Antibody Fv variants against a bacterial DUF4430 domain-containing protein

The starting design was an antibody Fv that sat across the strands and adjoining loops of a bacterial DUF4430 domain-containing protein. Every structure and binding effect described here was predicted by computation, not measured.

Target: MFNSTKVRTAITALAVSVTAFAGVAGAQAAGKSDTKVSIKGDNGDYYGYVKSSDADNCANGRLVKVFKQKGSDQDPKHDLKIGTDTAQPNGTKYMWAIGNSGYKHGKFYAKVGKTDMCKGATSKTIER

Starting design: VH: EVQLVESGGGLVQPKGSLKLSCAASGFTFSDYWMNWVRQAPGKGLEWVARINKKPFSYATYYADSVKDRFTISRDDSQSMLYLQMNNLKTEDTAMYYCVRETFTVADGVTSSYFDYWGQGTLVTVSA VL: DIQMTQSTSSLSASLGDRVTISCRASQDIENFLNWYQQKPDGTVKVLIYYASNLASGVPSRFSGSGSGTDYSLTISNLEQEDIATYFCQQGLTASLTFGGGTKLEIK

The predicted pose of the binder on its target:
């Protein structure tokens, strides 16, 4: 992507010649933004929301994986991944949805992985 | 037999409005997510809009090219899908297809695809 | 939006040939990739879903492969009824996108 949003011009560091230069450097975010993910569902239809204080980067379009839990604990490495979706704007929230999965009974949860800017999250398990 | 029959296409001037309908039969309409897909003359397919089923609060999604101008809706009691098109542009000239979306499990993963397509209704936007 | 590229817009082949149609995504789409056939009369049907799974009623001469950003549709024994335009479509995001299509003709 040659026309990336990243500026590659040889603009010197003094392109930040704004007089708040030292304060701006100290204000740079040091950590990743929080994420929360929820799950609801019935009869093979599952849905929920992704929430973050930095919704534009961490909720909008966030990839959600949905699992059927095999044991007493959530184990994403060995639990059955039954589907994925990206959370999309739905009113003021960011909704993900997987319809007609065929998985009507069992224990289910949703997971979002960490990204460069965003912490991961895992929902509570629901039983159906 | 699954059938999707579009209607309401025609000739309209720029900035005009048109409402498309799709009559569904041969399946339980309320169980499915529904879509509109369009194809400009001599061009490829372009997804336009989706409306989810009731358990998903009838959530709607739009392509950027039509957002804020088009409204997808459904009437489950009559098995009808609609597309209200406002502020039409010449770029909206296309065959508009009513499309059913179904989910299936493949390799332990639920995925979706468009399993039934209507015959289309032609919308022509010209001065 | 995820861009889907079918670099070959038109393809000519003989009956009985093995034909491969390519599709590239602008990012990893995790096998959420479908293939559709549009016949000359405009009718559309799904061929392949989730990269490699044959849809109901589709002949076994059709197959799908690929992963990540690169996907292919293969027709192993080209027949007259395979004259059509073939579209890939990503289903990872709610803003669904199609490739530009590959028109297949029998020479």

Numbering ran sequentially along each chain, without an antibody scheme. Heavy-chain Trp33, Phe56 and Phe103 covered the target's Ala97 to Asn100 stretch, while heavy-chain Lys53 formed a salt bridge with target Asp45. In CDR-H3, Thr110 paired its backbone with target Ile82. The light chain rested on target Leu63, Thr84, Thr86 and Gln88.

The first variant combined heavy-chain V105S and light-chain T93L, whose original residues lay against target Tyr103 and Thr86, respectively. It was expected to bind less avidly than the starting baseline, which was kept. No reliable pose emerged, and neither replacement could be blamed individually.

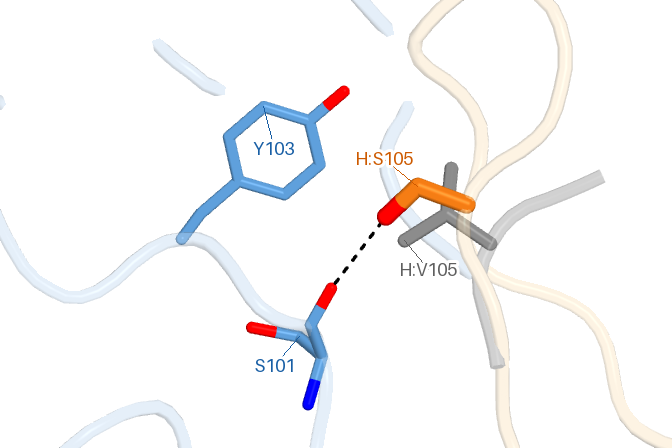
Heavy-chain V105S near target Ser101 and Tyr103, with the old side chain gray, the new one orange and target residues blue. Each close-up shows one of several predicted models, with close polar atoms joined by dashes; the discussion ignores those that don't recur across predictions.

Light-chain L92F replaced a leucine that touched target Leu63. It made predicted binding little different, and leucine stayed. The pose shifted, but phenylalanine met the same partner, suggesting that the larger ring added nothing useful.

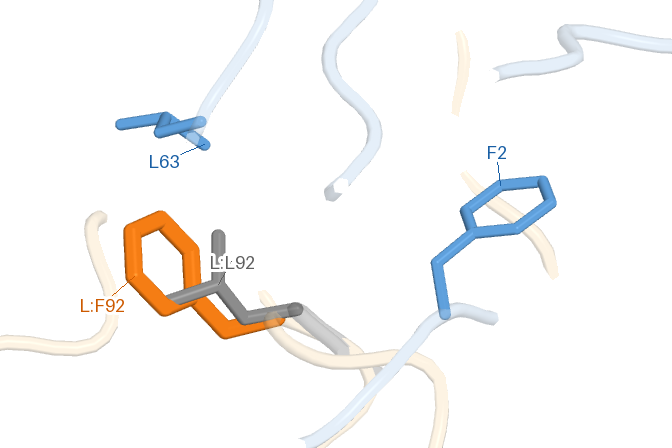
Light-chain L92F with target Phe2 and Leu63, the old binder overlaid on the new pose.

Heavy-chain G108Y changed a CDR-H3 glycine that grazed target Leu80, Lys81, Ile82 and Tyr103. The variant was modelled as a worse binder than the baseline and was dropped. Its placement was uncertain; the loop may have needed glycine's small size or backbone freedom.

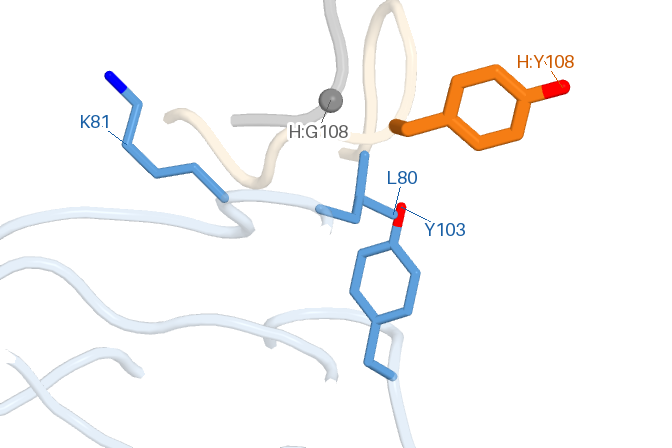
Heavy-chain G108Y beside target Leu80, Lys81 and Tyr103.

Heavy-chain T110K was examined next. The threonine hydrogen-bonded to the backbone of target Ile82 and nestled against Ile98 and Ser101. Computed binding was diminished, so threonine remained. The complex could not be modelled confidently. A long, charged lysine probably fitted poorly where a short hydroxyl-bearing side chain had met the strand.

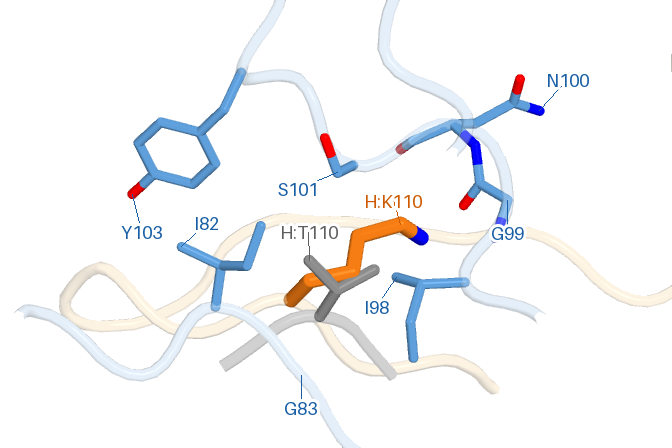
Heavy-chain T110K among target Ile82, Gly83, Ile98, Ser101 and Tyr103.

Light-chain F32S removed a CDR-L1 ring resting on target Thr84. This binder was predicted to hold the target less avidly than the baseline and was set aside. It had no dependable pose, but serine presumably could not cover the threonine as a broad aromatic face did.

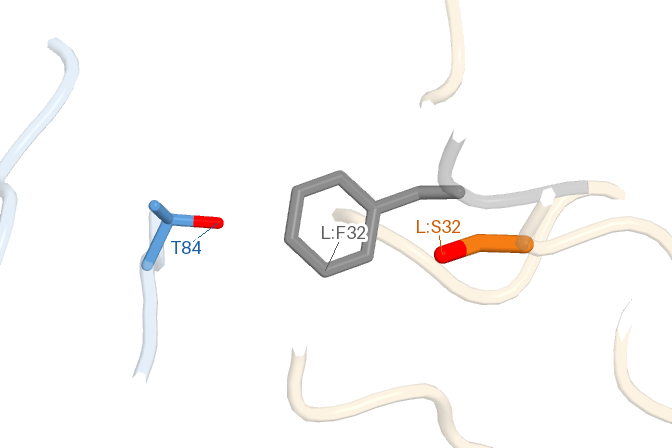
Light-chain F32S next to target Thr84.

Heavy-chain S112R replaced a CDR-H3 serine with no consistent target contact. It made predicted binding stronger, and the variant became the baseline. Arginine formed a salt bridge with target Asp85, its length and positive charge apparently engaging a carboxylate beyond serine's reach.

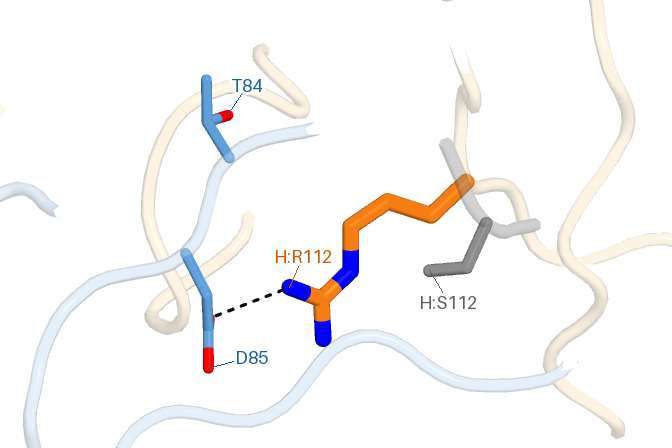
Heavy-chain S112R with target Thr84 and Asp85.

Light-chain S95P changed a CDR-L3 serine that also lacked a steady partner. The variant was computed to be a worse binder than the new baseline and was not kept. Proline made no lasting contact either. Heavy-chain Thr110 traded packing on target Ile98 for Ile82, light-chain Phe32 reached target Lys81, and light-chain Ala94 left target Gln88. Proline's constrained backbone may have displaced its neighbours.

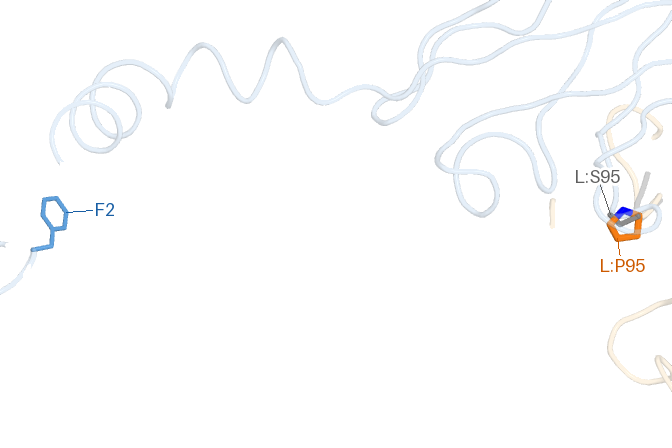
Light-chain S95P with target Phe2.

Heavy-chain F103M was tried at a ring lying over target Ile98, Gly99 and Asn100. Modelled binding was reduced, and phenylalanine stayed. Methionine kept the first two contacts but lost Asn100, although heavy-chain Arg112 gained a hydrogen bond to the backbone of target Thr84. A flexible chain likely covered this glycine-centred patch less well than a flat ring.

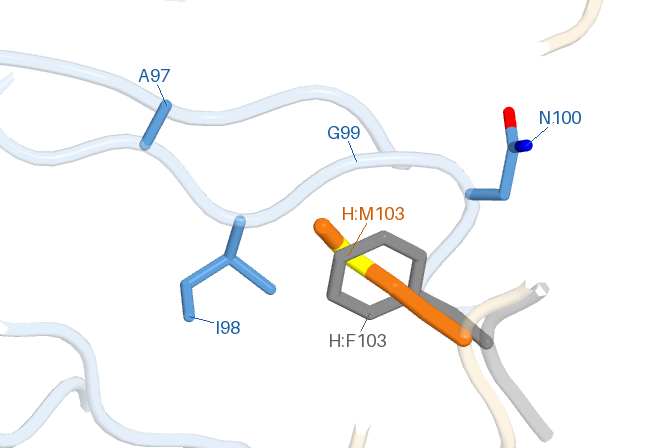
Heavy-chain F103M against target Ala97, Ile98, Gly99 and Asn100.

Heavy-chain F103K put lysine in place of the same ring over target Ile98 to Asn100. The binder was expected to bind far less avidly than the baseline and was discarded. No trustworthy pose was found. Losing the ring while partly burying a charge could account for the size of the drop.

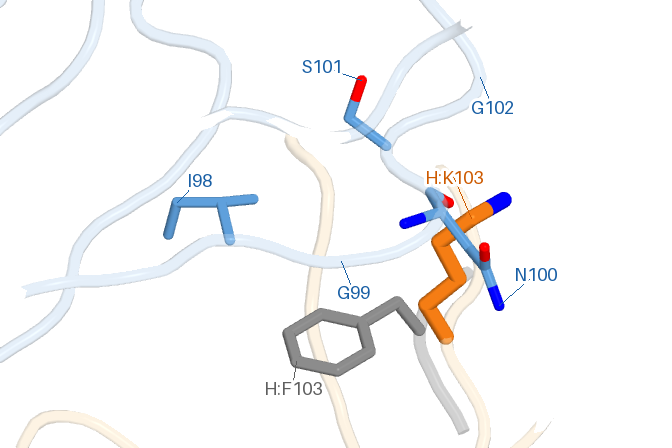
Heavy-chain F103K overlaid on the earlier design's pose, with target Ile98 through Gly102.

Heavy-chain D31Y replaced a CDR-H1 aspartate whose backbone hydrogen-bonded to target Asn100. It made predicted binding much weaker, so aspartate was retained. The variant could not be placed with confidence, and a backbone contact alone did not explain so large a side-chain effect.

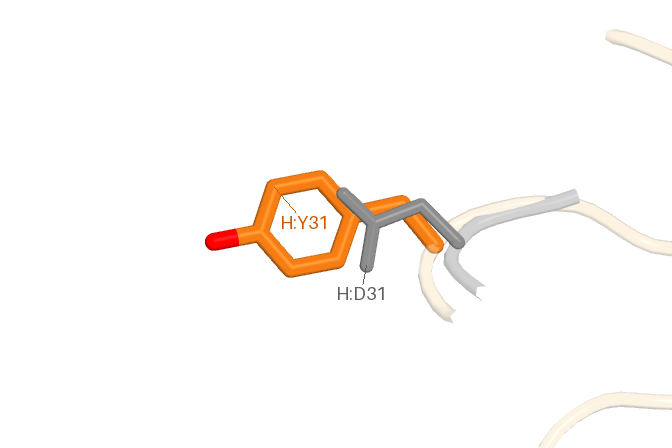
Heavy-chain D31Y, with no target residue near enough to be drawn.

Heavy-chain F103L was paired with light-chain S95A, changing the ring on target Ile98 to Asn100 and a serine without a steady contact. The variant was predicted to be a poorer binder than the baseline, which stood. Leucine touched target Ser101 instead, heavy-chain Thr110 lost its packing there, and the alanine found no partner. Leaving the ring's patch was a plausible cost, though the two replacements were not separated.

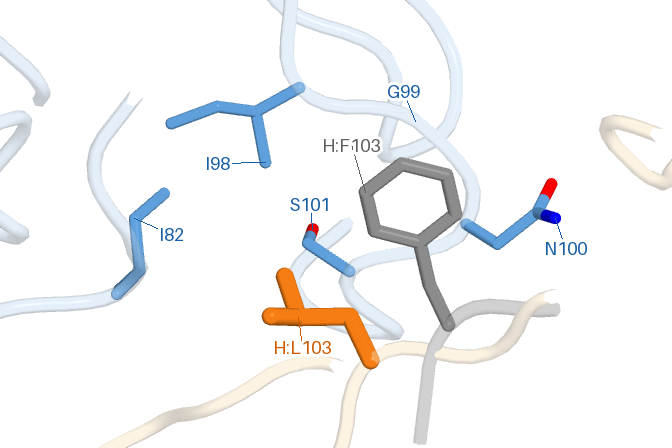
Heavy-chain F103L with target Ile82 and Ile98 through Ser101.

Light-chain T93G was examined at the threonine that leaned on target Thr86. Computed binding was enhanced, and the replacement joined heavy-chain S112R in the baseline. Glycine only brushed target Asp85 and Thr86, but the backbone of light-chain Ala94 gained a hydrogen bond to Asp85. Removing the side chain probably let the loop settle against the strand.

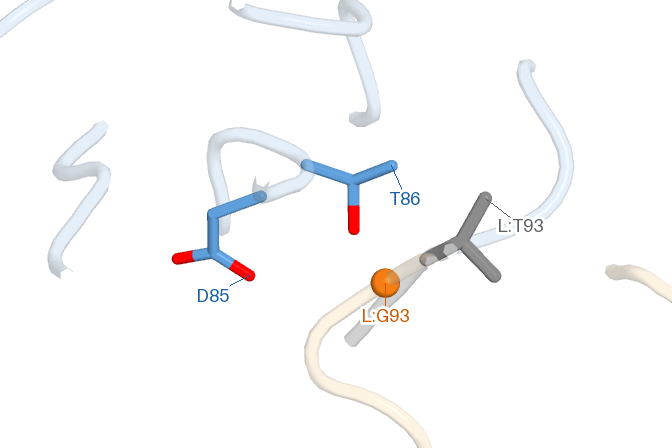
Light-chain T93G beside target Asp85 and Thr86.

Heavy-chain F103I replaced the phenylalanine, which now contacted target Gly99 and Asn100. This binder was expected to bind much less avidly than the baseline and was dropped. Isoleucine kept both partners, while heavy-chain Ala59 lost contact with target Met95. Those changes hardly explained the large loss, though a branched side chain may have been a poor substitute for a flat face.

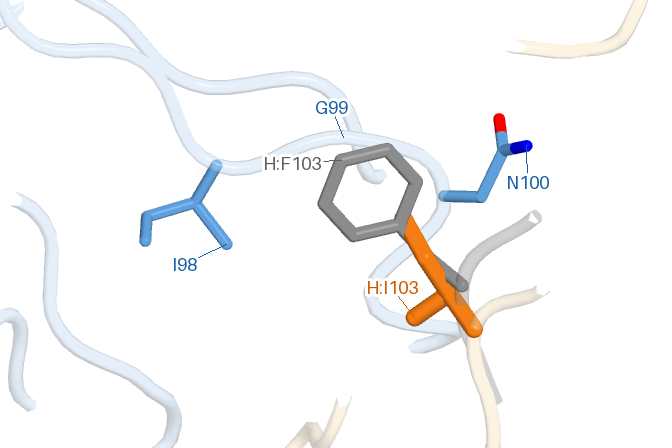
Heavy-chain F103I against target Ile98, Gly99 and Asn100.

Light-chain A94S and S95P came together. The alanine touched target Gln88 and hydrogen-bonded through its backbone to Asp85 and Thr86, while the serine had no regular partner. The pair made predicted binding far stronger, and both entered the baseline. Light-chain Ser94 kept alanine's contacts and added another hydrogen bond to target Asp85 and a backbone one to Gln88. The proline just skimmed Gln88, and heavy-chain Phe56 and Ala59 lost their packing on target Met95. Proline had been unfavorable in the earlier loop, so it may have suited only the remodelled one, or the new hydroxyl may have outweighed its cost.

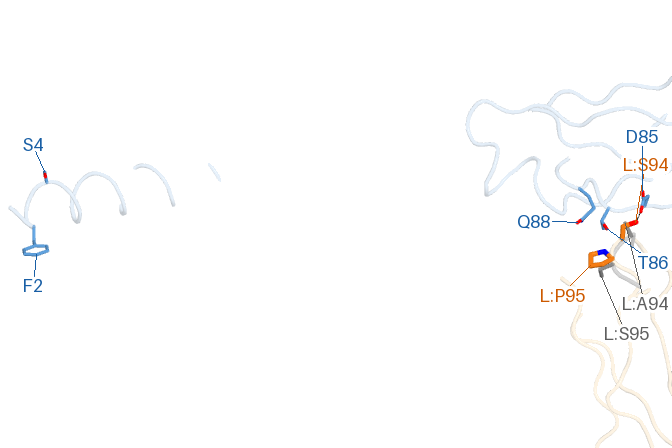
Light-chain A94S and S95P with target Phe2, Ser4, Asp85, Thr86 and Gln88.

Heavy-chain V109M changed a valine in faint contact with target Lys81, Ile82 and Gly83. The variant was modelled as about as good a binder as the baseline, so valine stayed. Methionine lay more fully against Lys81 and Ile82, without evident benefit.

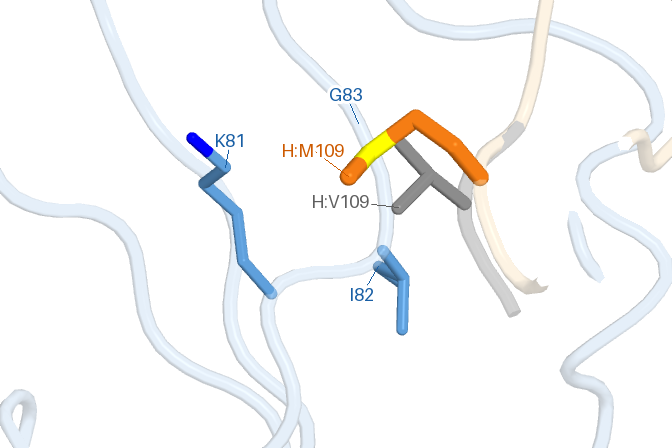
Heavy-chain V109M along target Lys81, Ile82 and Gly83.

Heavy-chain V109I was then examined at that same lightly engaged valine. Predicted binding was essentially unaffected, and the baseline stood. Isoleucine packed against all three target residues, and light-chain Pro95 against target Gln88. As with methionine, extra nonpolar contact here seemed to count for little.

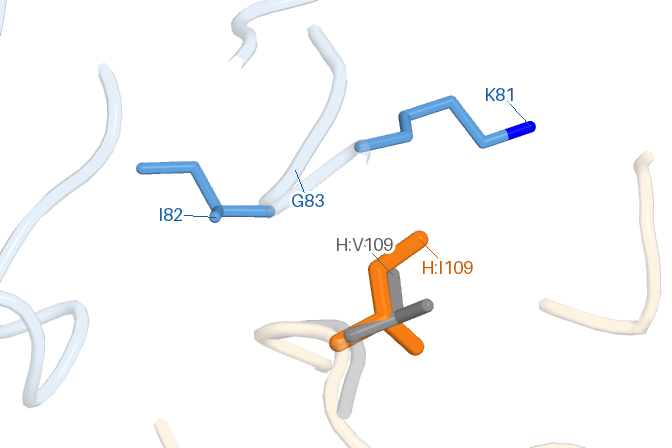
Heavy-chain V109I along target Lys81, Ile82 and Gly83.

Heavy-chain A59D replaced a CDR-H2 alanine that scarcely reached target Asn90. The binder was expected to bind about as avidly as the baseline, and alanine was kept. Aspartate made only glancing contact with target Asn90 and Met95, suggesting a peripheral site with no partner for its charge.

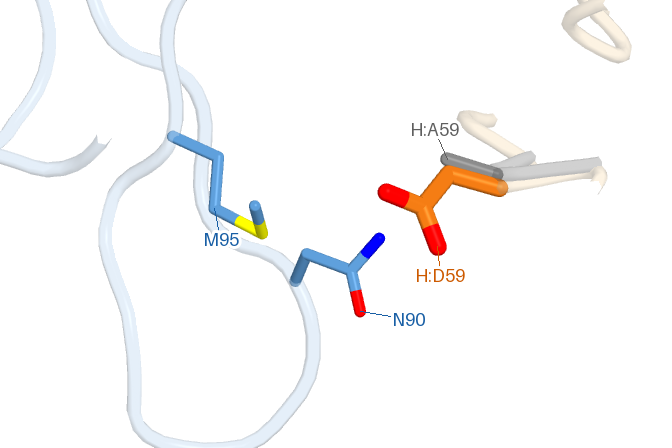
Heavy-chain A59D near target Asn90 and Met95.

The best design carried heavy-chain S112R and light-chain T93G, A94S and S95P. It was predicted to bind far better than the starting design, and its interface was modelled with confidence.

Final design: VH: EVQLVESGGGLVQPKGSLKLSCAASGFTFSDYWMNWVRQAPGKGLEWVARINKKPFSYATYYADSVKDRFTISRDDSQSMLYLQMNNLKTEDTAMYYCVRETFTVADGVTSRYFDYWGQGTLVTVSA VL: DIQMTQSTSSLSASLGDRVTISCRASQDIENFLNWYQQKPDGTVKVLIYYASNLASGVPSRFSGSGSGTDYSLTISNLEQEDIATYFCQQGLGSPLTFGGGTKLEIK

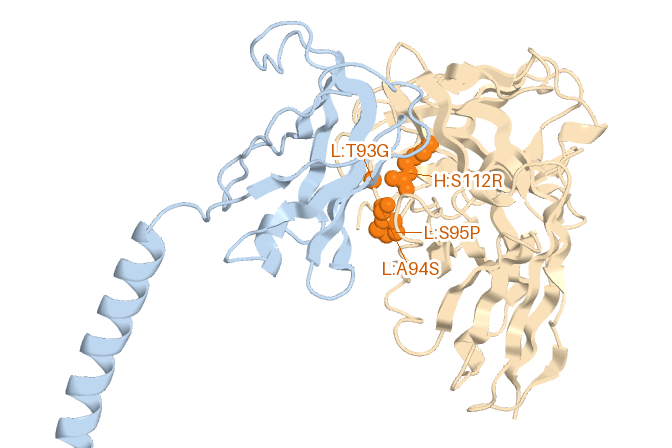
The whole final complex, with the target pale blue, the binder pale orange and side chains that differ from the start as orange spheres.

On the heavy chain, the predictions favored aromatic cover for target Ala97 to Asn100, supplied by Trp33, Phe56 and Phe103; every variant lacking the Phe103 ring fared worse. They also favored long, positive side chains facing the target's aspartates, with heavy-chain Arg112 on Asp85 and the unvaried Lys53 on Asp45. In CDR-H3, small Gly108 and hydroxyl-bearing Thr110 supplied hydrogen bonds to target Tyr103, Ile82 and Ser101.

On the light chain, the predictions favored the Phe32 ring over target Thr84, a hydrophobic residue at position 92 over target Leu63, and a compact Gly93, Ser94, Pro95 segment hydrogen-bonded through its serine to target Asp85, Thr86 and Gln88. Acidic light-chain Glu30, never varied, paired with target Lys65 and Lys81. The modelling argued against tyrosine at heavy-chain 31 or 108, lysine at heavy-chain 103 or 110, and proline at light-chain 95 without its neighbouring replacements. Extra bulk at heavy-chain 109 or light-chain 92, or a negative charge at heavy-chain 59, brought no predicted gain.